The target was a ribbon-helix-helix domain-containing protein from Afipia, possibly just one domain of it. The site was a largely helical surface mixing hydrophobic, histidine and charged side chains, and the binder was a 115-residue nanobody.

Target sequence: MVSSTKSLIIQRSIAVAGRKTSVSMEQPFWDALKEIAHAHNQSLARIVTRIKEDREDSNLSSEVRLFVFDYFFHKKHAREDNRIQKILLAT

Starting nanobody: EVQLVESGGGLVQAGESLRLSCAASGSSIRLKPAGWYRQPPGKQREGVAAIDSLGSPDYAESVKGRFAISKANAKNTVYLQMNSLRPEDTAVYYCKVIRRGRIYWGQGTQVTVSS

Computed backbone of the complex, before any changes:
Amino acid sequence: MVSSTKSLIIQRSIAVAGRKTSVSMEQPFWDALKEIAHAHNQSLARIVTRIKEDREDSNLSSEVRLFVFDYFFHKKHAREDNRIQKILLAT
Amino acid sequence: EVQLVESGGGLVQAGESLRLSCAASGSSIRLKPAGWYRQPPGKQREGVAAIDSLGSPDYAESVKGRFAISKANAKNTVYLQMNSLRPEDTAVYYCKVIRRGRIYWGQGTQVTVSS
């Protein structure tokens, strides 16, 4: 059975405000961040810069993971709202 | 602790406009993702407009072209501009913000549109 996988922390250097900054996250978070970047036609560096400017936490990797979570959490709730409304209209 | 405060509701005539505001108190909270929801009398709460983590808006079909969601980063405020109001837009309007995997709701502001 291949359902259990090791969590791999991947470190990358990202240019933030003209300085290289290290971000470490599991591969699914990197993949998700790339999806967000692609959907918005923005670079990873730009998105990470915007996240760092928010001043909520000094742990940048954690802030990036939470940003990714909030982005898709929002999308899930928006899809559920539309699905419920669509069901109501069909009846 | 995050507190959301809506303002800008009121009584207006059909065809008029209102601008709702939603502000977070005391925090440099990211007001994205955010959304506006409404609950018409005797009906379930429904989504009206939303803005994702990067500022991209989305709208319910019934308000598209009439309503506009925006965020003023410097003021830490989310707006809902409501134009060409109709009696069926009458509802209590709620601001929703998602932050760090948690959902925050405002207290709601009443919008009443008379014919």

Residues are numbered sequentially along each chain, not by an antibody scheme. All structures and binding effects were computed with a model, not measured. Every substitution below was in the nanobody, and each candidate was built from the running best and compared with it.

### Candidate 1: D52H

D52, in CDR2, hydrogen-bonded to the target's H40 and lay against its Y71. Replacing it with histidine was expected to hurt. The model could not place this variant reliably, but a bulkier ring may have been a poor substitute for a short carboxylate beside H40.

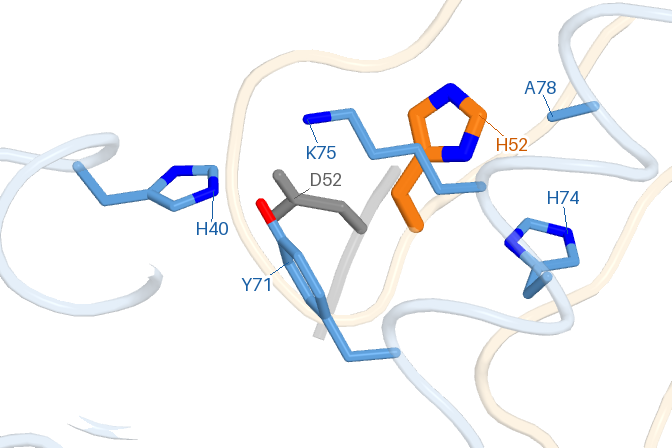
D52H near the target's H40, Y71 and H74, with the old side chain gray, the new one orange and target residues blue. Throughout, dashed lines are the polar contacts of just the one model drawn; a bond that most other predictions lack is treated as absent in the text.

### Candidate 2: A50H and S53E

In CDR2, A50 only grazed the target's H74, while S53 rested against its F67 and Y71. The prediction put this pair about level with the running best, and it was not kept. H50 reached the target's H74 and A78. E53 hydrogen-bonded to the backbone of Y71 but sat near the target's D70, so repulsion between the acids may have offset the added contacts.

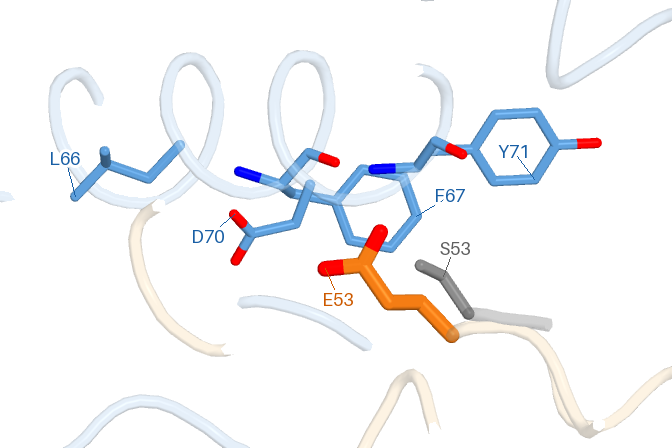
S53E with the target's L66, F67, D70 and Y71.

### Candidate 3: D52Y and G101W

D52 contacted the target's H40 and Y71, and G101, in CDR3, made a backbone hydrogen bond to the target's D70. With large aromatics at both positions, the design came out far behind in the prediction. No dependable pose emerged, so crowding was only a guess, and this candidate alone could not divide the blame.

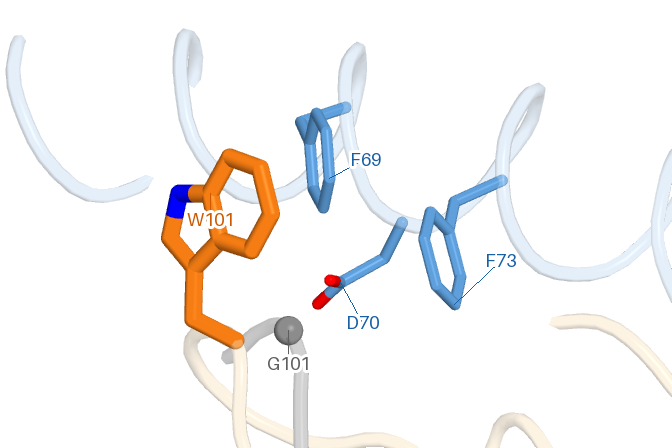
G101W with the target's F69, D70 and F73.

### Candidate 4: D52Y

Here tyrosine replaced D52, the partner of the target's H40 and Y71, with no other change. It too was expected to hurt, though less than the pair, suggesting that G101W had added a cost of its own. The pose was again uncertain. Like histidine, tyrosine swapped a compact acid for a ring that may not have fitted.

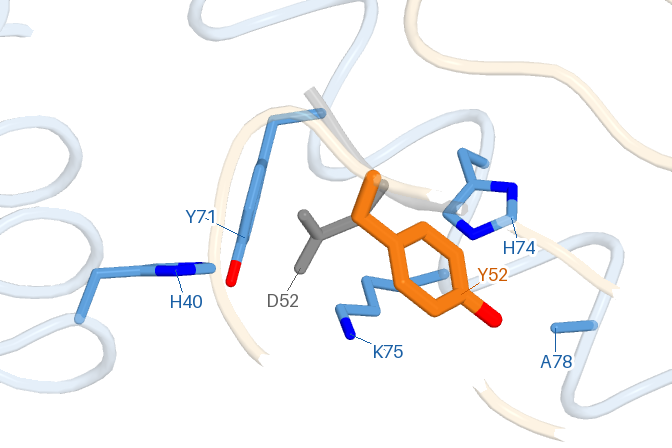
D52Y, laid onto the earlier design's pose, with the target's H40, Y71 and H74.

### Candidate 5: R30N and P33L

In CDR1, R30 touched the target's D54, hydrogen-bonded through backbone to E56 and formed a salt bridge with E63. P33 sat against the target's D70 and H74. The double substitution fell behind in the prediction and gave no trustworthy pose. Losing either the positive charge or proline's hold on loop shape could have been responsible.

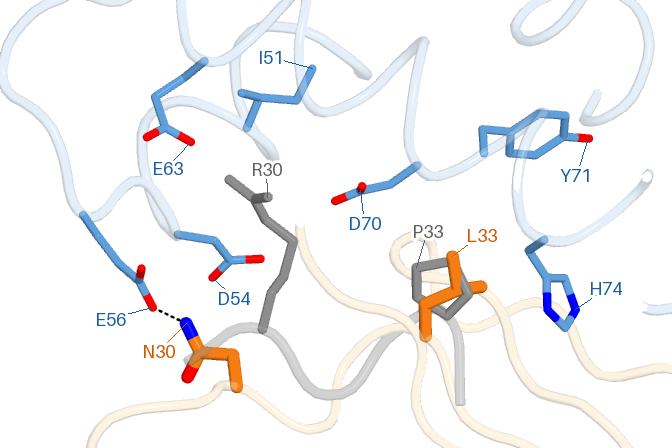
R30N and P33L with the target's D54, E56, E63, D70 and H74.

### Candidate 6: S56V and D58E

S56, in CDR2, hydrogen-bonded to the target's H40, whereas nearby D58 had no consistent partner. Together the substitutions were expected to help, and this became the running best. V56 now leaned on H40, E58 still made no lasting contact, and the nanobody's S53 gained a hydrogen bond to the backbone of the target's Y71. A histidine ring can accept nonpolar packing, which may have suited valine, but neither substitution was tested alone.

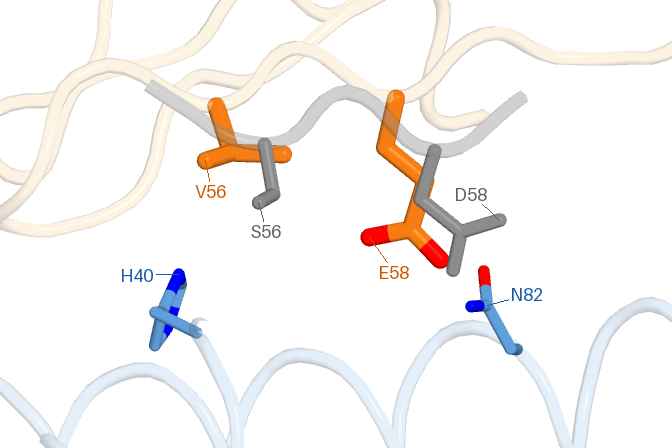
S56V and D58E with the target's H40 and N82.

### Candidate 7: G101S

G101 held the target's D70 through a backbone hydrogen bond. Serine here was expected to hurt badly. It touched the target's F69 and F73, but the hydrogen bond disappeared, as did the contact between the nanobody's P33 and D70. Even a small side chain may have pushed CDR3 out of position against the helix.

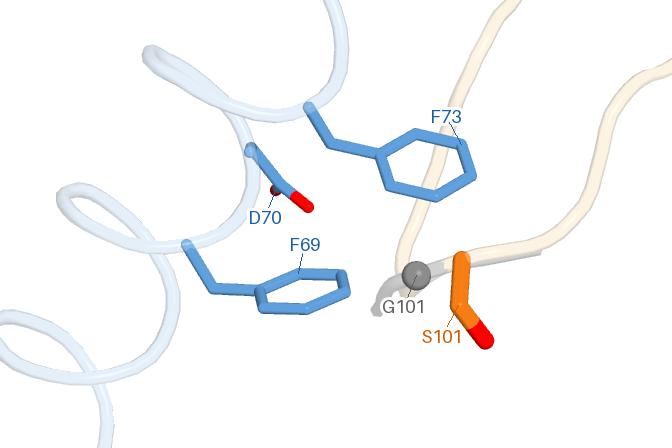
G101S with the target's F69, D70 and F73.

### Candidate 8: G101A

This candidate added just a methyl group to G101, the backbone partner of the target's D70. It came out behind in the prediction, though less severely than serine. A101 kept the hydrogen bond and touched the target's F69, so that bond alone did not explain the preference. The loop probably needed glycine's small size or its freedom of backbone angles.

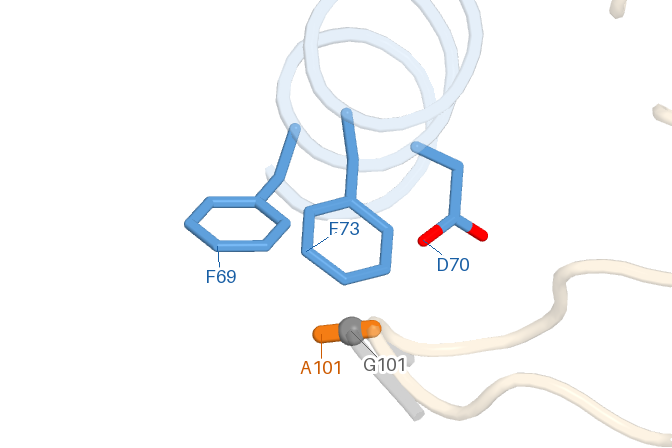
G101A with the target's F69, D70 and F73.

### Candidate 9: P33G and I98V

P33 lay against the target's D70 and H74, and I98, in CDR3, spanned D70, F73 and H74. Shrinking both left the design far behind in the prediction. G33 only brushed H74, V98 retained just F73, and the nanobody's R30 lost its salt bridge to E63. The pair seemed to have hollowed out a shared patch of packing, though their separate effects were unknown.

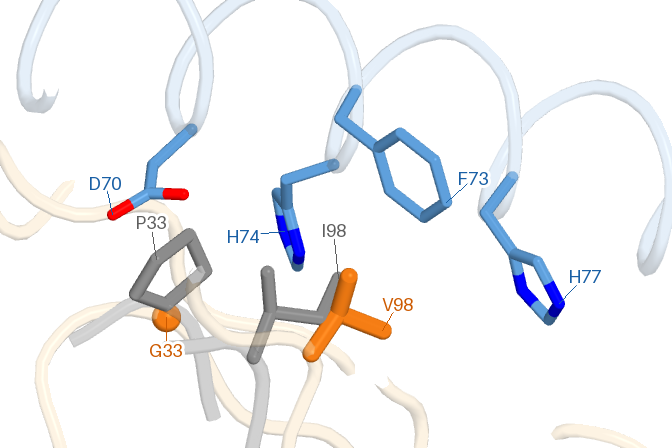
P33G and I98V with the target's D70, F73, H74 and H77.

### Candidate 10: S53W and I98T

S53 touched the target's F67 and Y71 and hydrogen-bonded to the latter's backbone, while I98 covered D70, F73 and H74. The combination was expected to hurt greatly, and the model found no convincing placement. Tryptophan may have been too large, threonine too small and polar, or both.

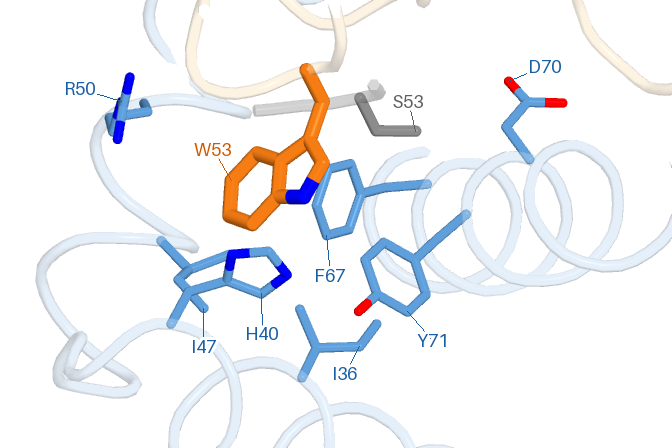
S53W with nearby target residues including F67, D70 and Y71.

### Candidate 11: S28G and I98F

S28, in CDR1, had only a glancing contact with the target's E56, while I98 lay across D70, F73 and H74. Little change was predicted, and the running best stood. G28 remained marginal, and F98 traded D70 for the target's H77 while keeping F73 and H74. This ring-rich patch apparently tolerated a larger hydrophobic side chain, at least alongside S28G.

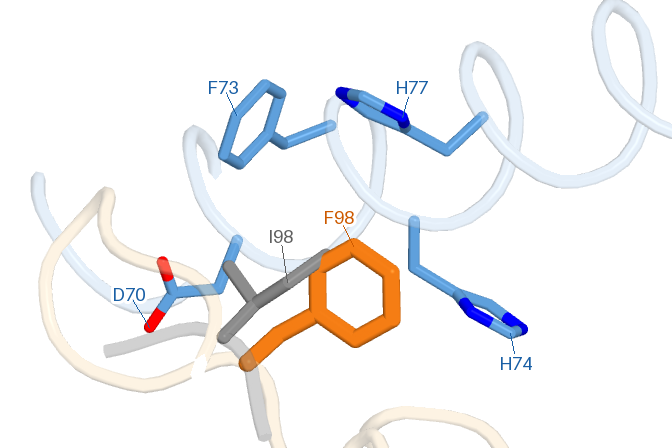
I98F with the target's D70, F73, H74 and H77.

### Candidate 12: S53G

S53 sat against the target's F67 and Y71, with a hydrogen bond to the Y71 backbone. Removing its side chain brought the design out ahead in the prediction, making it the running best.

G53 had no persistent contact, but CDR1 engaged differently. S28 hydrogen-bonded to the target's D54, R30 lay against D54 in place of bridging to E63, and L31 met R50. The nanobody's K32 also no longer sat near the like-charged R50. Glycine may have given the neighbouring loops room to settle more favorably.

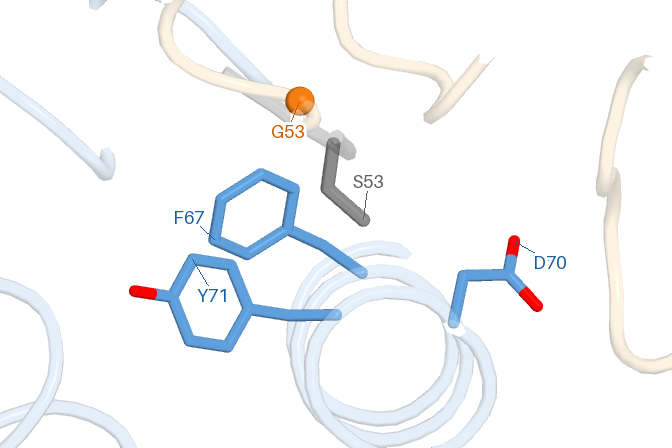
S53G with the target's F67, D70 and Y71.

### Candidate 13: D52P

D52 still hydrogen-bonded to the target's H40 and touched Y71. Proline was expected to hurt. The nanobody shifted, leaving P52 only skimming the target's H74, and new contacts from its L54 to the target's H40 and Q42 did not compensate. Since compact proline fell behind as histidine and tyrosine had, losing aspartate's interaction with H40 was a likelier common cause than bulk.

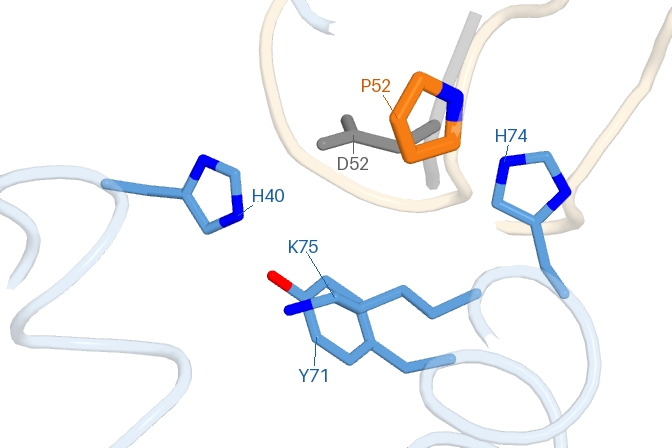
D52P with the target's H40, Y71, H74 and K75.

### Candidate 14: K96Y

K96, in CDR3, made only faint contact with the target's H77 and D81. Tyrosine came out roughly even in the prediction and was not carried forward. Y96 rested on the target's H74 and hydrogen-bonded to it, but the pose moved and framework Y37 lost its packing against D81. The gains and losses may have cancelled.

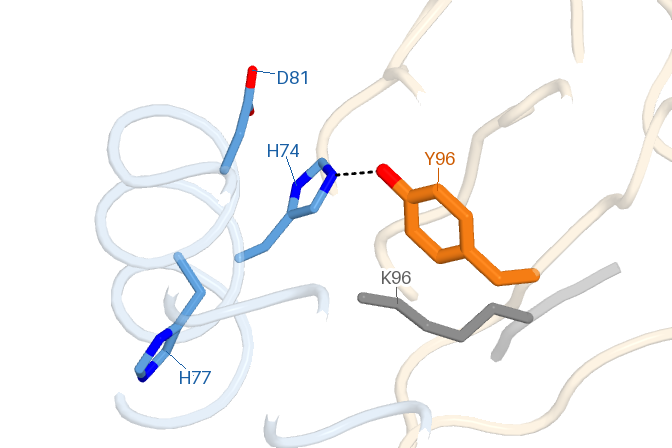
K96Y with the target's H74, H77 and D81.

### Candidate 15: R30A

R30 by now simply lay against the target's D54. Trimming it to alanine was expected to make no real difference, so arginine stayed. A30 still touched D54, suggesting that the long, charged side chain contributed little in this arrangement.

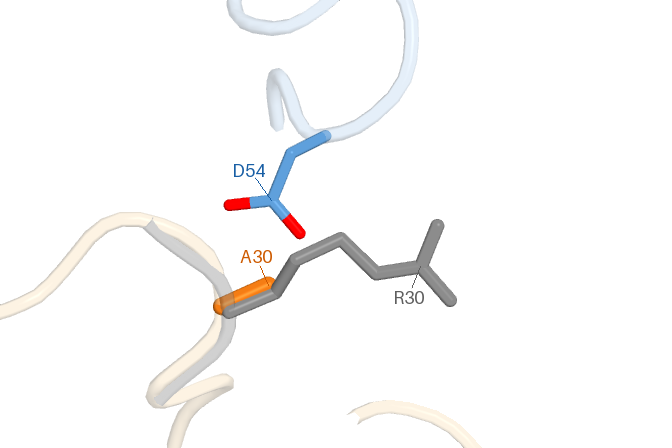
R30A with the target's D54.

### Candidate 16: K32N and R100N

K32, in CDR1, formed a salt bridge with the target's D54. R100, in CDR3, formed one with E63, touched L66 and made a backbone hydrogen bond to D70. With asparagine at both positions, the design came out ahead in the prediction and took over as the running best.

N32 hydrogen-bonded to the target's R55 and D70, while N100 kept the L66 and D70 contacts. Both salt bridges were gone, and the nanobody's R99 lost its own to E56 and ended up near the like-charged R55. An amide can both donate and accept hydrogen bonds, which may have suited a spot between a base and an acid, but the credit belonged to the pair.

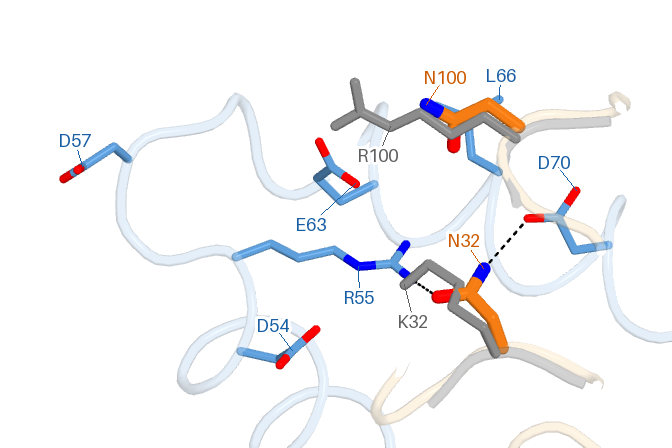
K32N and R100N with the target's D54, R55, E63, L66 and D70.

### Candidate 17: L54S and I98M

L54, in CDR2, nestled among the target's H40, I47 and F67, and I98 covered D70, F73 and H74. The prediction put this pair far behind, with no reliable pose. Serine would have filled that largely nonpolar patch poorly, although flexible methionine could also have contributed.

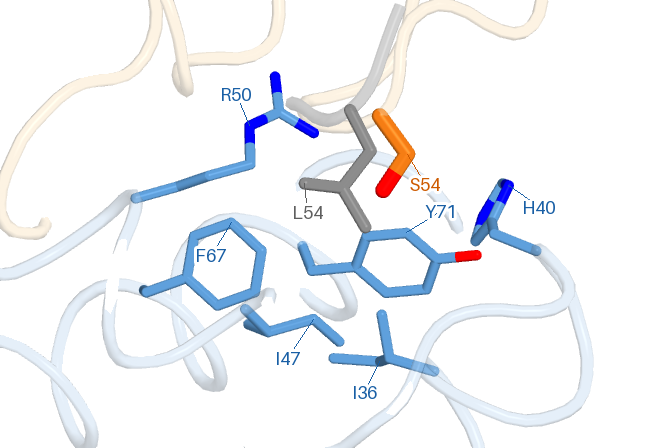
L54S with nearby target residues including H40, I47 and F67.

### Candidate 18: I98T and G101R

I98 contacted the target's D70, F73 and H74, while G101 made its backbone hydrogen bond to D70. Changing both was expected to hurt severely. T98 lost H74, and R101 kept the hydrogen bond while touching the target's F69. Thinner packing and the loss of glycine were both plausible causes, consistent with earlier candidates.

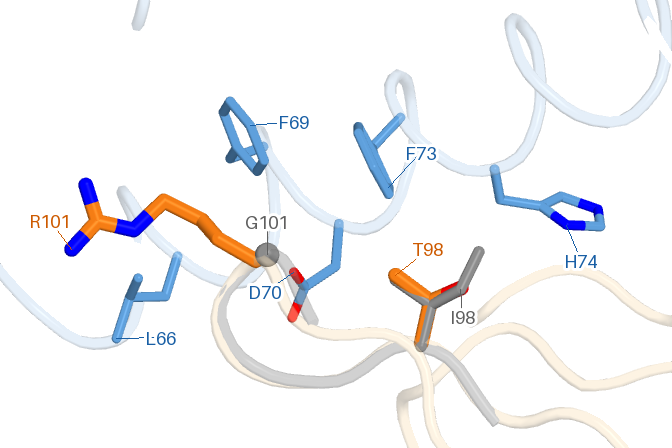
I98T and G101R with the target's F69, D70, F73 and H74.

### Candidate 19: R99H and I103P

In CDR3, R99 sat near the target's positively charged R55, and I103 lay against F73 and H77. This pair came out behind in the prediction. H99 just grazed the target's D70, and P103 kept only a trace of contact with F73. Any relief from charge repulsion was probably outweighed by lost packing or a distorted loop.

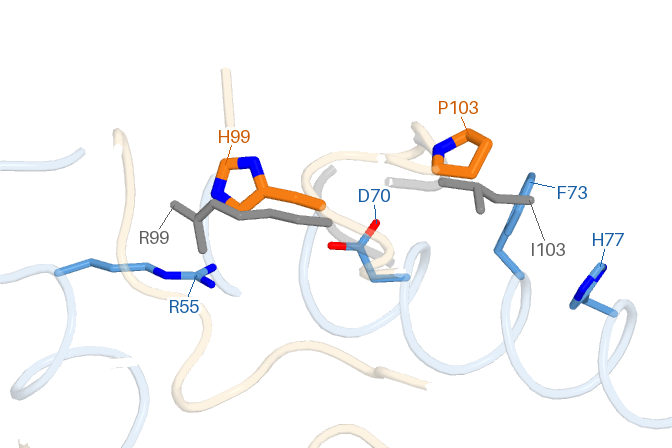
R99H and I103P with the target's R55, D70, F73 and H77.

### The overall best

Candidate 16 was the overall best, carrying K32N, S53G, S56V, D58E and R100N. It came out far ahead of the starting nanobody in the prediction, with a confidently modelled interface.

Final nanobody: EVQLVESGGGLVQAGESLRLSCAASGSSIRLNPAGWYRQPPGKQREGVAAIDGLGVPEYAESVKGRFAISKANAKNTVYLQMNSLRPEDTAVYYCKVIRNGRIYWGQGTQVTVSS

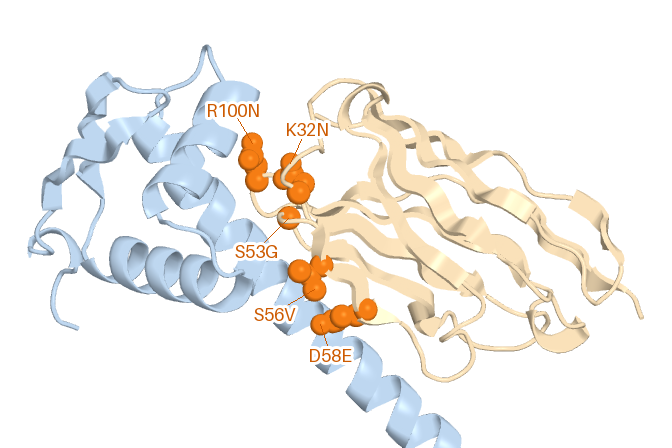
The whole final complex, with the target pale blue, the nanobody pale orange and side chains that differ from the start as orange spheres.

### What the predictions favored

The target's D70, F73, H74 and H77 formed the central patch. Over it the predictions favored P33 and substantial hydrophobic side chains at nanobody positions 98 and 103, though these were only tested in pairs. Glycine at 101 and the backbone at 100 hydrogen-bonded to D70, and even alanine at 101 was expected to hurt.

On the neighbouring patch, the predictions favored D52 against the target's H40 and Y71, glycine at 53, and leucine at 54 among H40, I47 and F67. V56 and E58 were favored together, although neither had a steady contact in the final model. Around the edges, the nanobody's L31 met the target's R50, I51, D54 and F67, and framework Y37 hydrogen-bonded to D81. Asparagines at 32 and 100 were jointly preferred to the original basic residues.

The things to avoid were replacing D52 or G101 and, less certainly, putting small or polar residues at the hydrophobic positions. Extra contacts and salt bridges were unreliable guides, since the predictions favored some designs that gave them up.